# Nanobody substitutions at the coatomer subunit zeta interface

Target, coatomer subunit zeta from Ecdysozoa: MDPGLSEPTLDVIKAIIIMDQDGHRILARYFDSAGALANEKAFEKTLFTKMGAAEVCMLEGLTCVHRYNVDLHLFVIGSGNQNPLLFSATLNCFYDALSLLFRKSVEKRALIDQLDTVFLILDEICDNGMILETDGNAVFSRLAIRGGDEDQNVSQLLQSAKDQLKWSLLK

Starting nanobody, numbered sequentially along the chain: QLQLVESGGGLVQAGGSLRLSCTASGDTNSMGWFRQGPGKEREFVAVIKASGSSTYYVDSVKGRFTISRDNAKNTLYLQMNSLKSEDTAVYYCAALAIVTSYITRYWGKGTRVTVSS

Computed backbone of the complex, before any changes:
């Protein structure tokens, strides 16, 4: 119990990328520009082509995890020396938070129309390559608490967010 | 009820610059700019975090547009340099605010930017 002591920075996330069904970028955050990531367009073309329908791939020393639906392809790119389950958890947290926000399927139109909100969600999950959260319910709860109405019942807000996320996950 | 008022639009020659402003009537979280060109759907342009510490831009404006905010004045800015005819659009200010337990988006009425060749 060392108050104020921060853990050493683990810069494990290299990029988070969303593409449309044709492999064109909708949103990308890169936290590293070395090696294969120096040319983002070339990397994204290779990523889309090589991953296909795969959920996990090693590409140029990077671990790439992937989730997709009919409209979108979502990727988390991380250090090749880290457990891929960490990146899968991050990706699923992001997807679950988006599902909760949209209250329906995660679709290209909804994403493009709300990229400002999507950016806010992403910032709650990952900061400068550090994983901040892997539970989509916690992401949503923190966004609700930031609302600025100081007479809010925090317990009710957290329970409502958990119920909505849980419902989304049970489909 | 949060209100957003844009200003700074106008006619400018290609290669020129404009600075858009948006003043919010109350506290906001993230703020951003969207635009709608003639015959096109509204598209995202840029967003800035509440603290001002993090920004994101659509690729077509990277390096030319700069989003910033002055939280003491509740004002959002978009500095637009090296303007192209493709930048012609109505520019809308957008702000996220958390009301009770929900994230709510508010829109301004827009300011017109016309870039002549």
């Amino acid at each position: 119990m060392d108050p104020g002591l921060s853990e050493p920075t683990l810069d494990v996330i290299k990029a988070i990328i969303i593409m449309d069904q044709d492999g064109h970028r909708i949103l990308a955050r890169y936290f590293d520009s070395a090696g294969a990531l120096a040319n983002e367009k070339a990397f994204e073309k290779t990523l889309f082509t090589k991953m296909g329908a795969a959920e996990v791939c090693m590409l140029e020393g990077l671990t790439c995890v992937h989730r997709y639906n009919v409209d979108l392809h979502l990727f988390v790119i991380g250090s090749g020396n880290q457990n891929p389950l960490l990146f899968s958890a991050t990706l699923n947290c992001f997807y679950d938070a988006l599902s909760l926000l949209f209250r329906k399927s995660v679709e290209k139109r909804a994403l493009i129309d709300q990229l400002d909100t999507v950016f806010l969600i992403l910032d709650e999950i990952c900061d400068n390559g550090m994983i901040l959260e892997t539970d989509g319910n916690a992401v949503f709860s923190r966004l609700a608490i930031r609302g600025g109405d100081e007479d809010q019942n925090v317990s009710q807000l957290l329970q409502s967010a958990k119920d909505q996320l849980k419902w989304s996950l049970l489909k | 009820q949060l209100q957003l008022v844009e200003s700074g639009g106008g006619l400018v020659q290609a290669g020129g610059s404009l600075r858009l402003s948006c003043t919010a009537s109350g506290d906001t979280n993230s703020m951003g700019w969207f635009r709608q060109g003639p015959g096109k759907e509204r598209e995202f342009v840029a967003v800035i975090k509440a603290s001002g510490s993090s920004t994101y831009y659509v690729d077509s404006v990277k390096g030319r547009f700069t989003i910033s905010r002055d939280n003491a004045k509740n004002t959002l800015y978009l500095q637009m340099n090296s303007l192209k005819s493709e930048d012609t659009a109505v520019y809308y200010c957008a702000a996220l605010a958390i009301v009770t337990s929900y994230i709510t988006r508010y829109w301004g009425k827009g300011t017109r930017v016309t870039v002549s060749s």

Nothing here has been assayed: all structures and effects on binding are a model's predictions.

## CDR3 and the target's aspartates

The first mutant is p.Val99Ala+p.Arg105Thr, in the binder's CDR3 loop. Val99 has no steady target contact, while Arg105 rests against target Gln114, forms a salt bridge with Asp116 and hydrogen-bonds to Thr117. The pair is predicted to be strongly detrimental to binding, and no reliable pose emerges. Losing the arginine's network is a plausible cause, though neither substitution is isolated. The starting design remains the current lead.

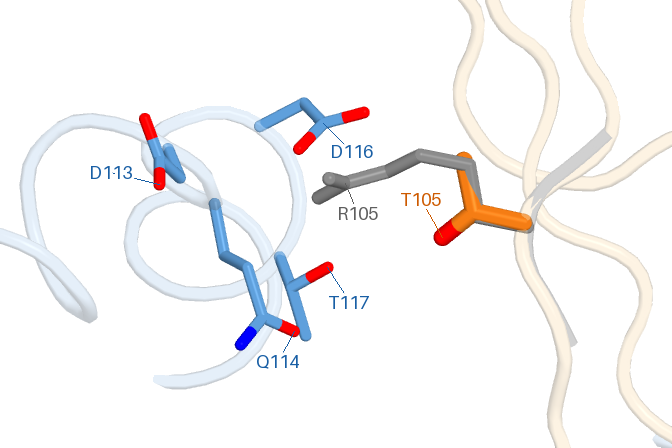
p.Arg105Thr overlaid on the lead's pose, with the old side chain gray, the new one orange, and target Gln114, Asp116 and Thr117 blue. Here and below, any dashes link polar atoms that lie close in one sampled model; the text goes by what most predictions agree on, which may be fewer bonds.

In CDR2, p.Lys49Asn replaces a lysine that lies against target Asp123 and pairs with its charge. Predicted affinity goes down, and the mutant cannot be placed confidently. Asparagine is shorter and uncharged, so the missing salt bridge probably accounts for the drop.

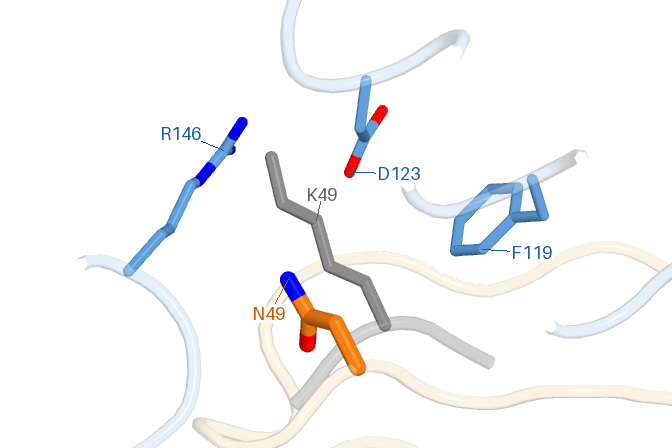
p.Lys49Asn beside target Phe119, Asp123 and Arg146.

With p.Asn29Thr+p.Arg105Thr, a CDR1 residue that grazes target Leu120 changes alongside the arginine that bridges to target Asp116. This mutant is expected to bind far more weakly than the current lead, and its pose is uncertain. It shares p.Arg105Thr with the first mutant, which casts suspicion on that substitution without isolating it.

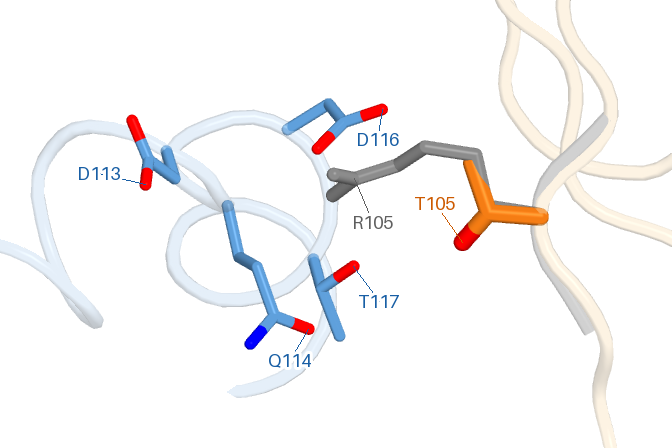
p.Arg105Thr overlaid on the lead's pose, near target Gln114, Asp116 and Thr117.

On its own, p.Arg105Glu reverses the charge facing target Asp116 and Thr117. It is modelled as an affinity-reducing change, with no dependable pose. Glutamate cannot form a salt bridge with aspartate, which likely explains the loss, although the drop is smaller than for either threonine-containing pair.

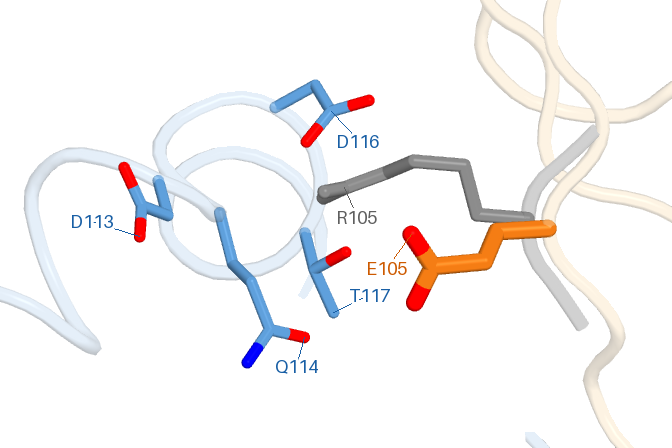
p.Arg105Glu overlaid on the lead's pose, near target Asp113, Asp116 and Thr117.

## The rim and the target's strand

In CDR2, p.Ser54Asn enlarges a residue that only brushes target Arg29, Phe119 and Asp123. For binding, it is predicted to be neutral, and it is not carried forward. The asparagine hydrogen-bonds to target Asp123, but that bond may do little more than replace bonds to water.

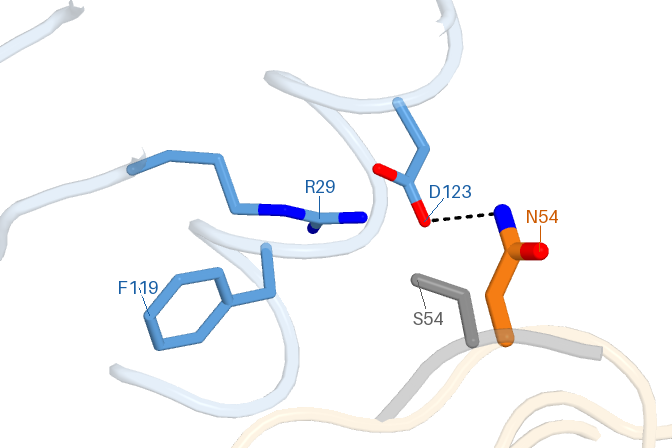
p.Ser54Asn beside target Arg29, Phe119 and Asp123.

The mutant p.Ser101Thr+p.Tyr102Asp alters two CDR3 neighbours. Ser101 lightly touches target Ala144 and Gln152, and Tyr102 just reaches target Arg103. Computed affinity falls sharply, and the binder has no settled placement. Such faint contacts do not explain the size of the loss.

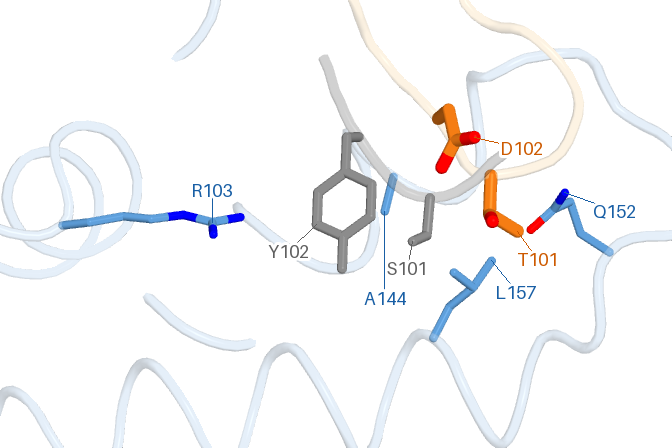
p.Ser101Thr+p.Tyr102Asp overlaid on the lead's pose, near target Arg103, Ala144 and Gln152.

Taken alone, p.Tyr102Asp changes only the tyrosine near target Arg103. It too is predicted to bind far more weakly than the current lead, without a reliable pose, so it is enough to produce a loss like the pair's. An aspartate might seem suited to a nearby arginine, and the contacts leave the result unexplained. One possibility is that added negative charge is unwelcome at a site with several target aspartates.

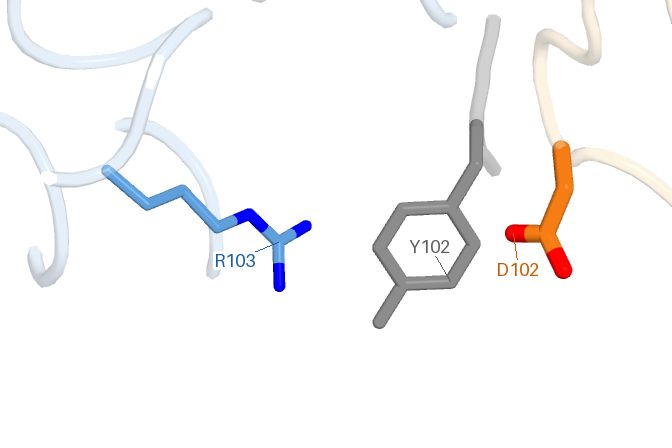
p.Tyr102Asp overlaid on the lead's pose, near target Arg103.

At the end of CDR2, p.Tyr56Lys replaces a tyrosine that lies across target strand residues Leu27, Ala28 and Arg29 and meets helix residue Phe119. It also hydrogen-bonds to the backbone of target Ala28. The substitution reduces modelled affinity and leaves the pose uncertain. A flexible, charged lysine probably cannot reproduce both the flat packing surface and the hydrogen bond.

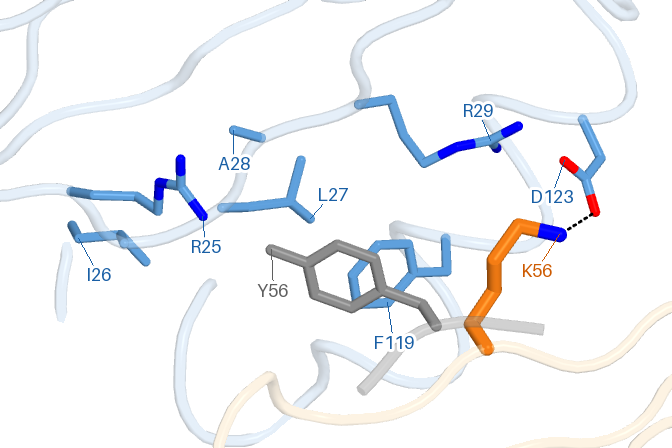
p.Tyr56Lys beside target Leu27, Ala28, Arg29 and Phe119.

## CDR3 against the target's helices

The substitution p.Arg105His puts a ring where arginine engages target Gln114, Asp116 and Thr117. It is predicted to be highly detrimental, and no trustworthy pose is found. Histidine is shorter and mostly uncharged at neutral pH, so it likely lacks both the reach and the charge for the salt bridge.

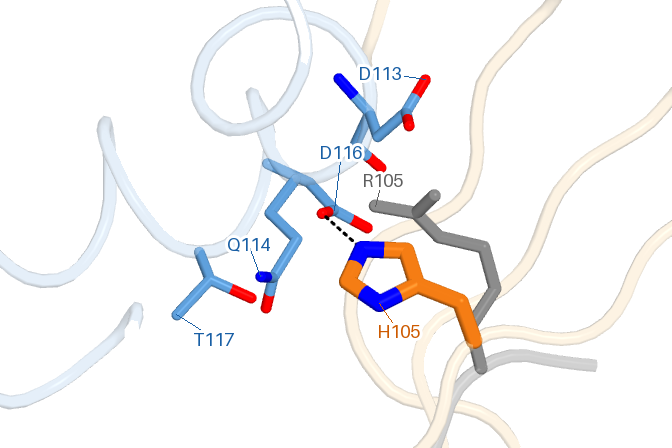
p.Arg105His beside target Gln114, Asp116 and Thr117.

In p.Leu96His+p.Arg105Gly, both original residues meet target Asp116 and Thr117, the leucine through packing and the arginine through polar bonds. Expected affinity is far lower, and the new contacts cannot be assigned. Removing one side chain and making the other polar may undo this shared patch, but their individual contributions are unknown.

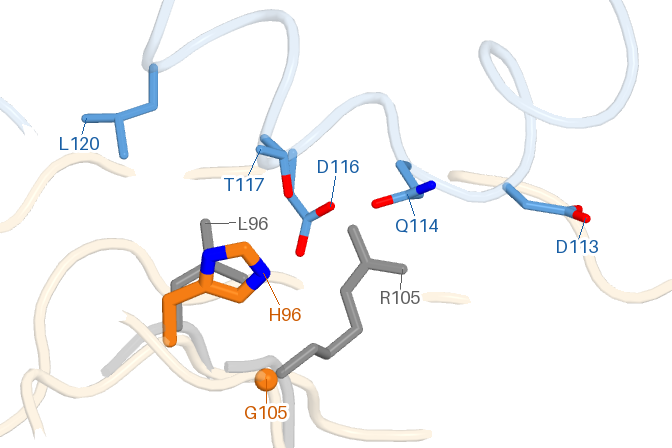
p.Leu96His+p.Arg105Gly overlaid on the lead's pose, near target Asp116, Thr117 and Leu120.

The mutant p.Ile98Gly+p.Arg105Thr changes the isoleucine seated on target Leu143 and Ala144, along with the arginine paired with target Asp116. Modelled binding is much weaker than the current lead's, with no clear pose. The other mutants carrying p.Arg105Thr fare similarly, so this says little about the isoleucine.

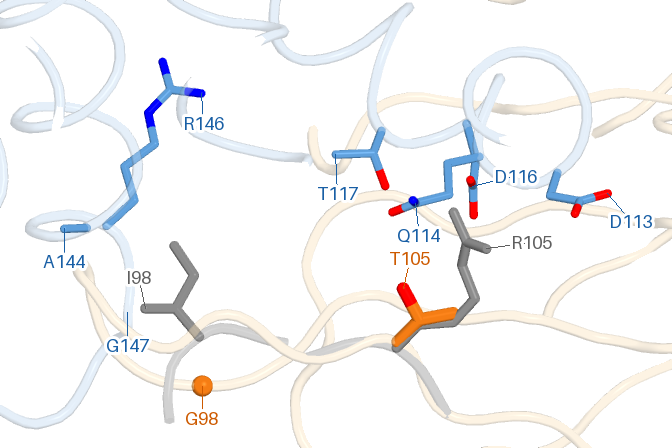
p.Ile98Gly+p.Arg105Thr overlaid on the lead's pose, near target Asp116, Thr117 and Ala144.

Alone, p.Ile98Glu brings a charge to that nonpolar contact with target Leu143 and Ala144. It is computed to be affinity-neutral, so the starting design stays the current lead. The pose shifts and the glutamate settles against target Ile145, suggesting that this part of the interface can trade one contact for another.

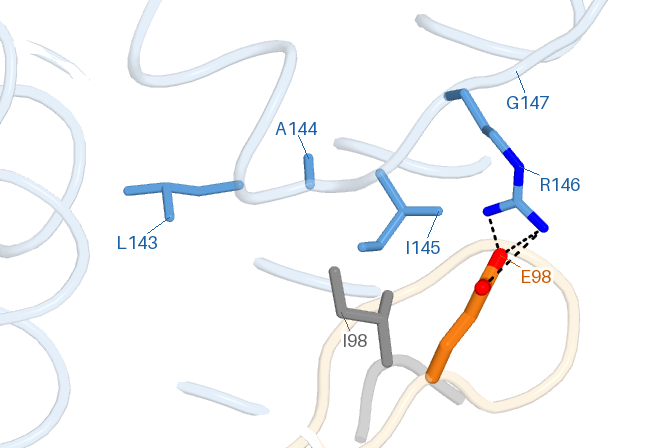
p.Ile98Glu beside target Leu143, Ala144, Ile145 and Arg146.

## CDR1 and the body of CDR3

In p.Asp27Asn+p.Tyr102Ser, the CDR1 aspartate has no steady target contact and the CDR3 tyrosine only skims target Arg103. The pair is predicted to be strongly beneficial and becomes the current lead. The pose shifts, leaving binder Asn27 just touching target Asp149 and binder Ser102 without a steady partner. Binder Ile103 leaves target Leu143 and gains packing against Thr117.

Like charges also draw close: binder Glu41 to target Asp113, and binder Lys49 to target Arg146. The gain may come from reseating CDR3 or from shedding a negative charge, but neither substitution can be credited alone. Since the tyrosine is dispensable here, the earlier loss with p.Tyr102Asp more likely reflects the incoming aspartate.

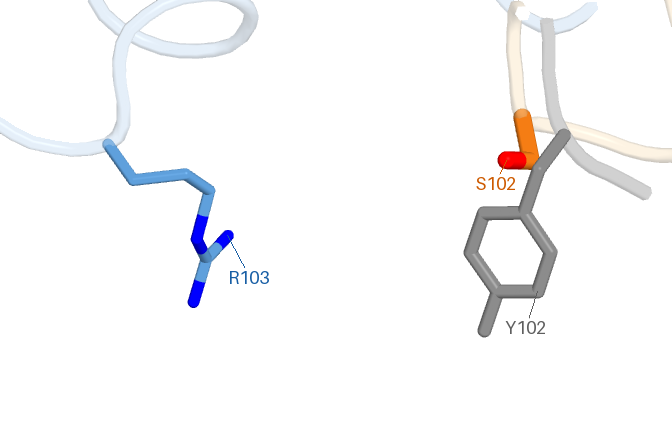
p.Tyr102Ser beside target Arg103.

On this lead, p.Arg105Gln replaces an arginine that still bridges to target Asp116 and hydrogen-bonds to Thr117. Predicted affinity drops steeply, and the pose becomes unreliable. Glutamine can donate hydrogen bonds but is shorter and uncharged, which suggests that polarity alone is insufficient.

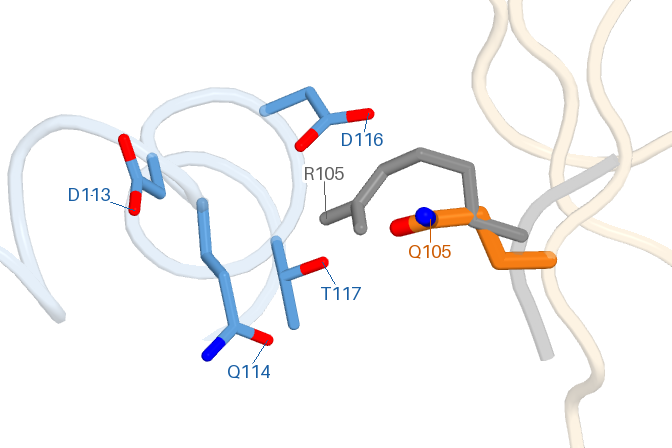
p.Arg105Gln overlaid on the lead's pose, near target Gln114, Asp116 and Thr117.

The substitution p.Ala97Val adds bulk at a CDR3 position with no steady target contact. The mutant is expected to bind much more tightly than the current lead, and takes its place. Valine makes no lasting target contact either. Elsewhere, binder Arg105 regains its packing against target Gln114, while binder Lys49 trades packing against target Asp123 for Leu120 and keeps its salt bridge. The effect appears indirect, perhaps because the branched side chain steadies the loop.

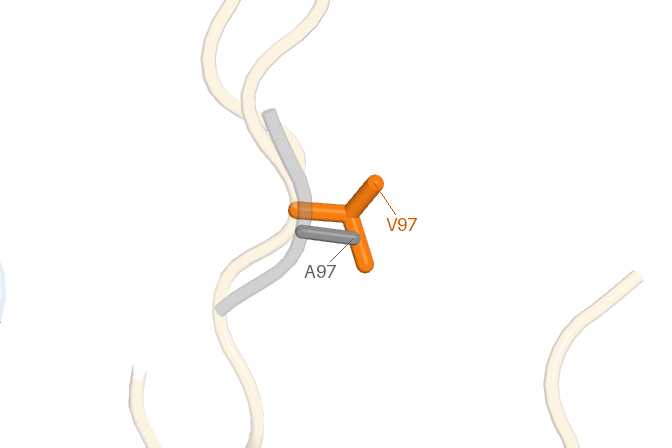
p.Ala97Val, with no target residue close enough to be drawn.

## CDR2 and CDR3 along the acidic helix

The mutant p.Lys49Asn+p.Arg105Glu changes the salt-bridge partners of target Asp123 and Asp116, with the lysine now also lying against target Phe119 and Leu120. It greatly reduces modelled affinity and gives no credible pose. Each substitution alone is unfavourable in the starting design, so both plausibly contribute.

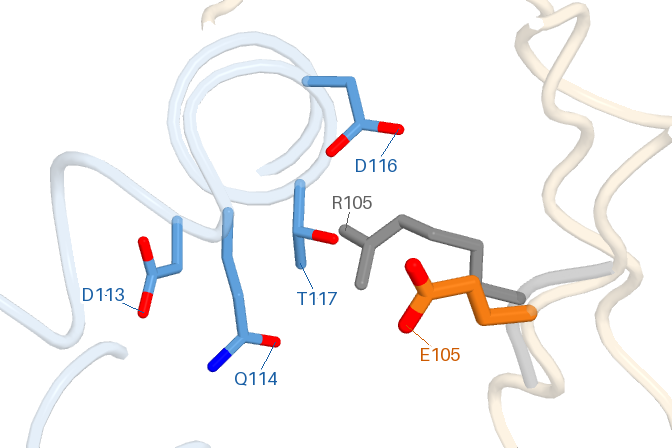
p.Arg105Glu overlaid on the lead's pose, near target Gln114, Asp116 and Thr117.

In p.Ser51Thr+p.Ala94Leu, the CDR2 serine has no steady target contact, and the alanine at the base of CDR3 grazes target Asp116. The pair is predicted to be severely detrimental, and its placement is unresolved. Leucine might crowd the loop base, but the contacts do not establish a cause or separate the substitutions.

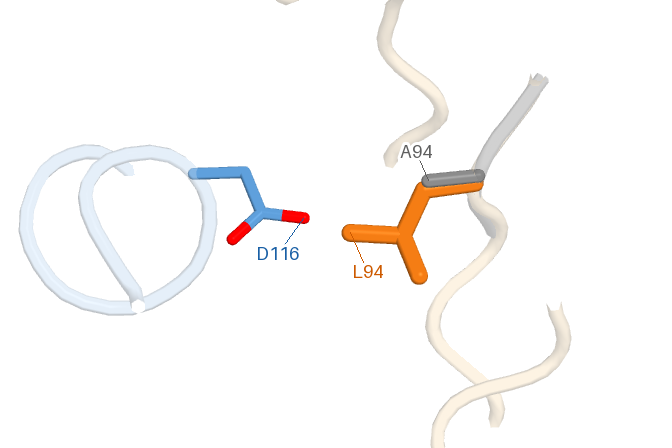
p.Ala94Leu overlaid on the lead's pose, near target Asp116.

With p.Thr100Val+p.Arg105Gln, a threonine that brushes target Phe140 and Ala144 changes alongside the arginine that holds target Gln114, Asp116 and Thr117. Computed affinity is far lower, with no dependable pose. The glutamine alone causes a large loss in the previous lead and probably suffices here, leaving the valine's effect unknown.

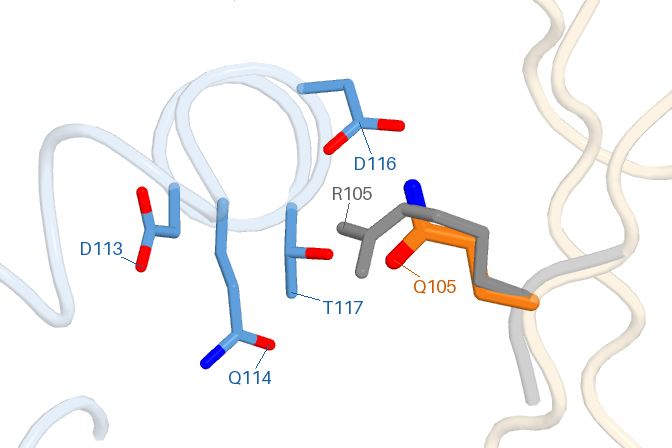
p.Arg105Gln overlaid on the lead's pose, near target Asp113, Asp116 and Thr117.

## The whole interface

The best design overall carries p.Asp27Asn+p.Ala97Val+p.Tyr102Ser. It has a confidently modelled interface and is predicted to bind far better than the start.

Its sequence is: QLQLVESGGGLVQAGGSLRLSCTASGNTNSMGWFRQGPGKEREFVAVIKASGSSTYYVDSVKGRFTISRDNAKNTLYLQMNSLKSEDTAVYYCAALVIVTSSITRYWGKGTRVTVSS

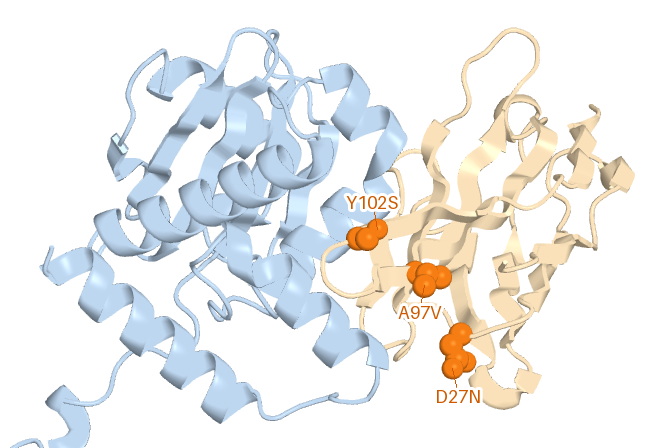
The whole final complex, with the target pale blue, the binder pale orange, and side chains that differ from the start as orange spheres.

The predictions favour long, positively charged side chains facing the target's acidic helix: binder Arg105 for target Asp116 and Thr117, and binder Lys49 for target Asp123. They also favour the aromatic binder Tyr56 over lysine against the target's strand. Binder Phe34, Phe44, Val47, Leu96 and Ile103 supply nonpolar packing along the helix, and binder Asp59 pairs with target Arg25, though none of these is varied alone.

Around that core, the predictions favour valine at binder position 97 and the combination of Asn27 with Ser102, all with little or no direct target contact. Asparagine at binder position 54 and glutamate at 98 are tolerated in the starting design without gain. The predictions argue against aspartate at binder position 102, against p.Ser51Thr+p.Ala94Leu, against trading Lys49 for a short neutral residue and, most consistently, against replacing Arg105.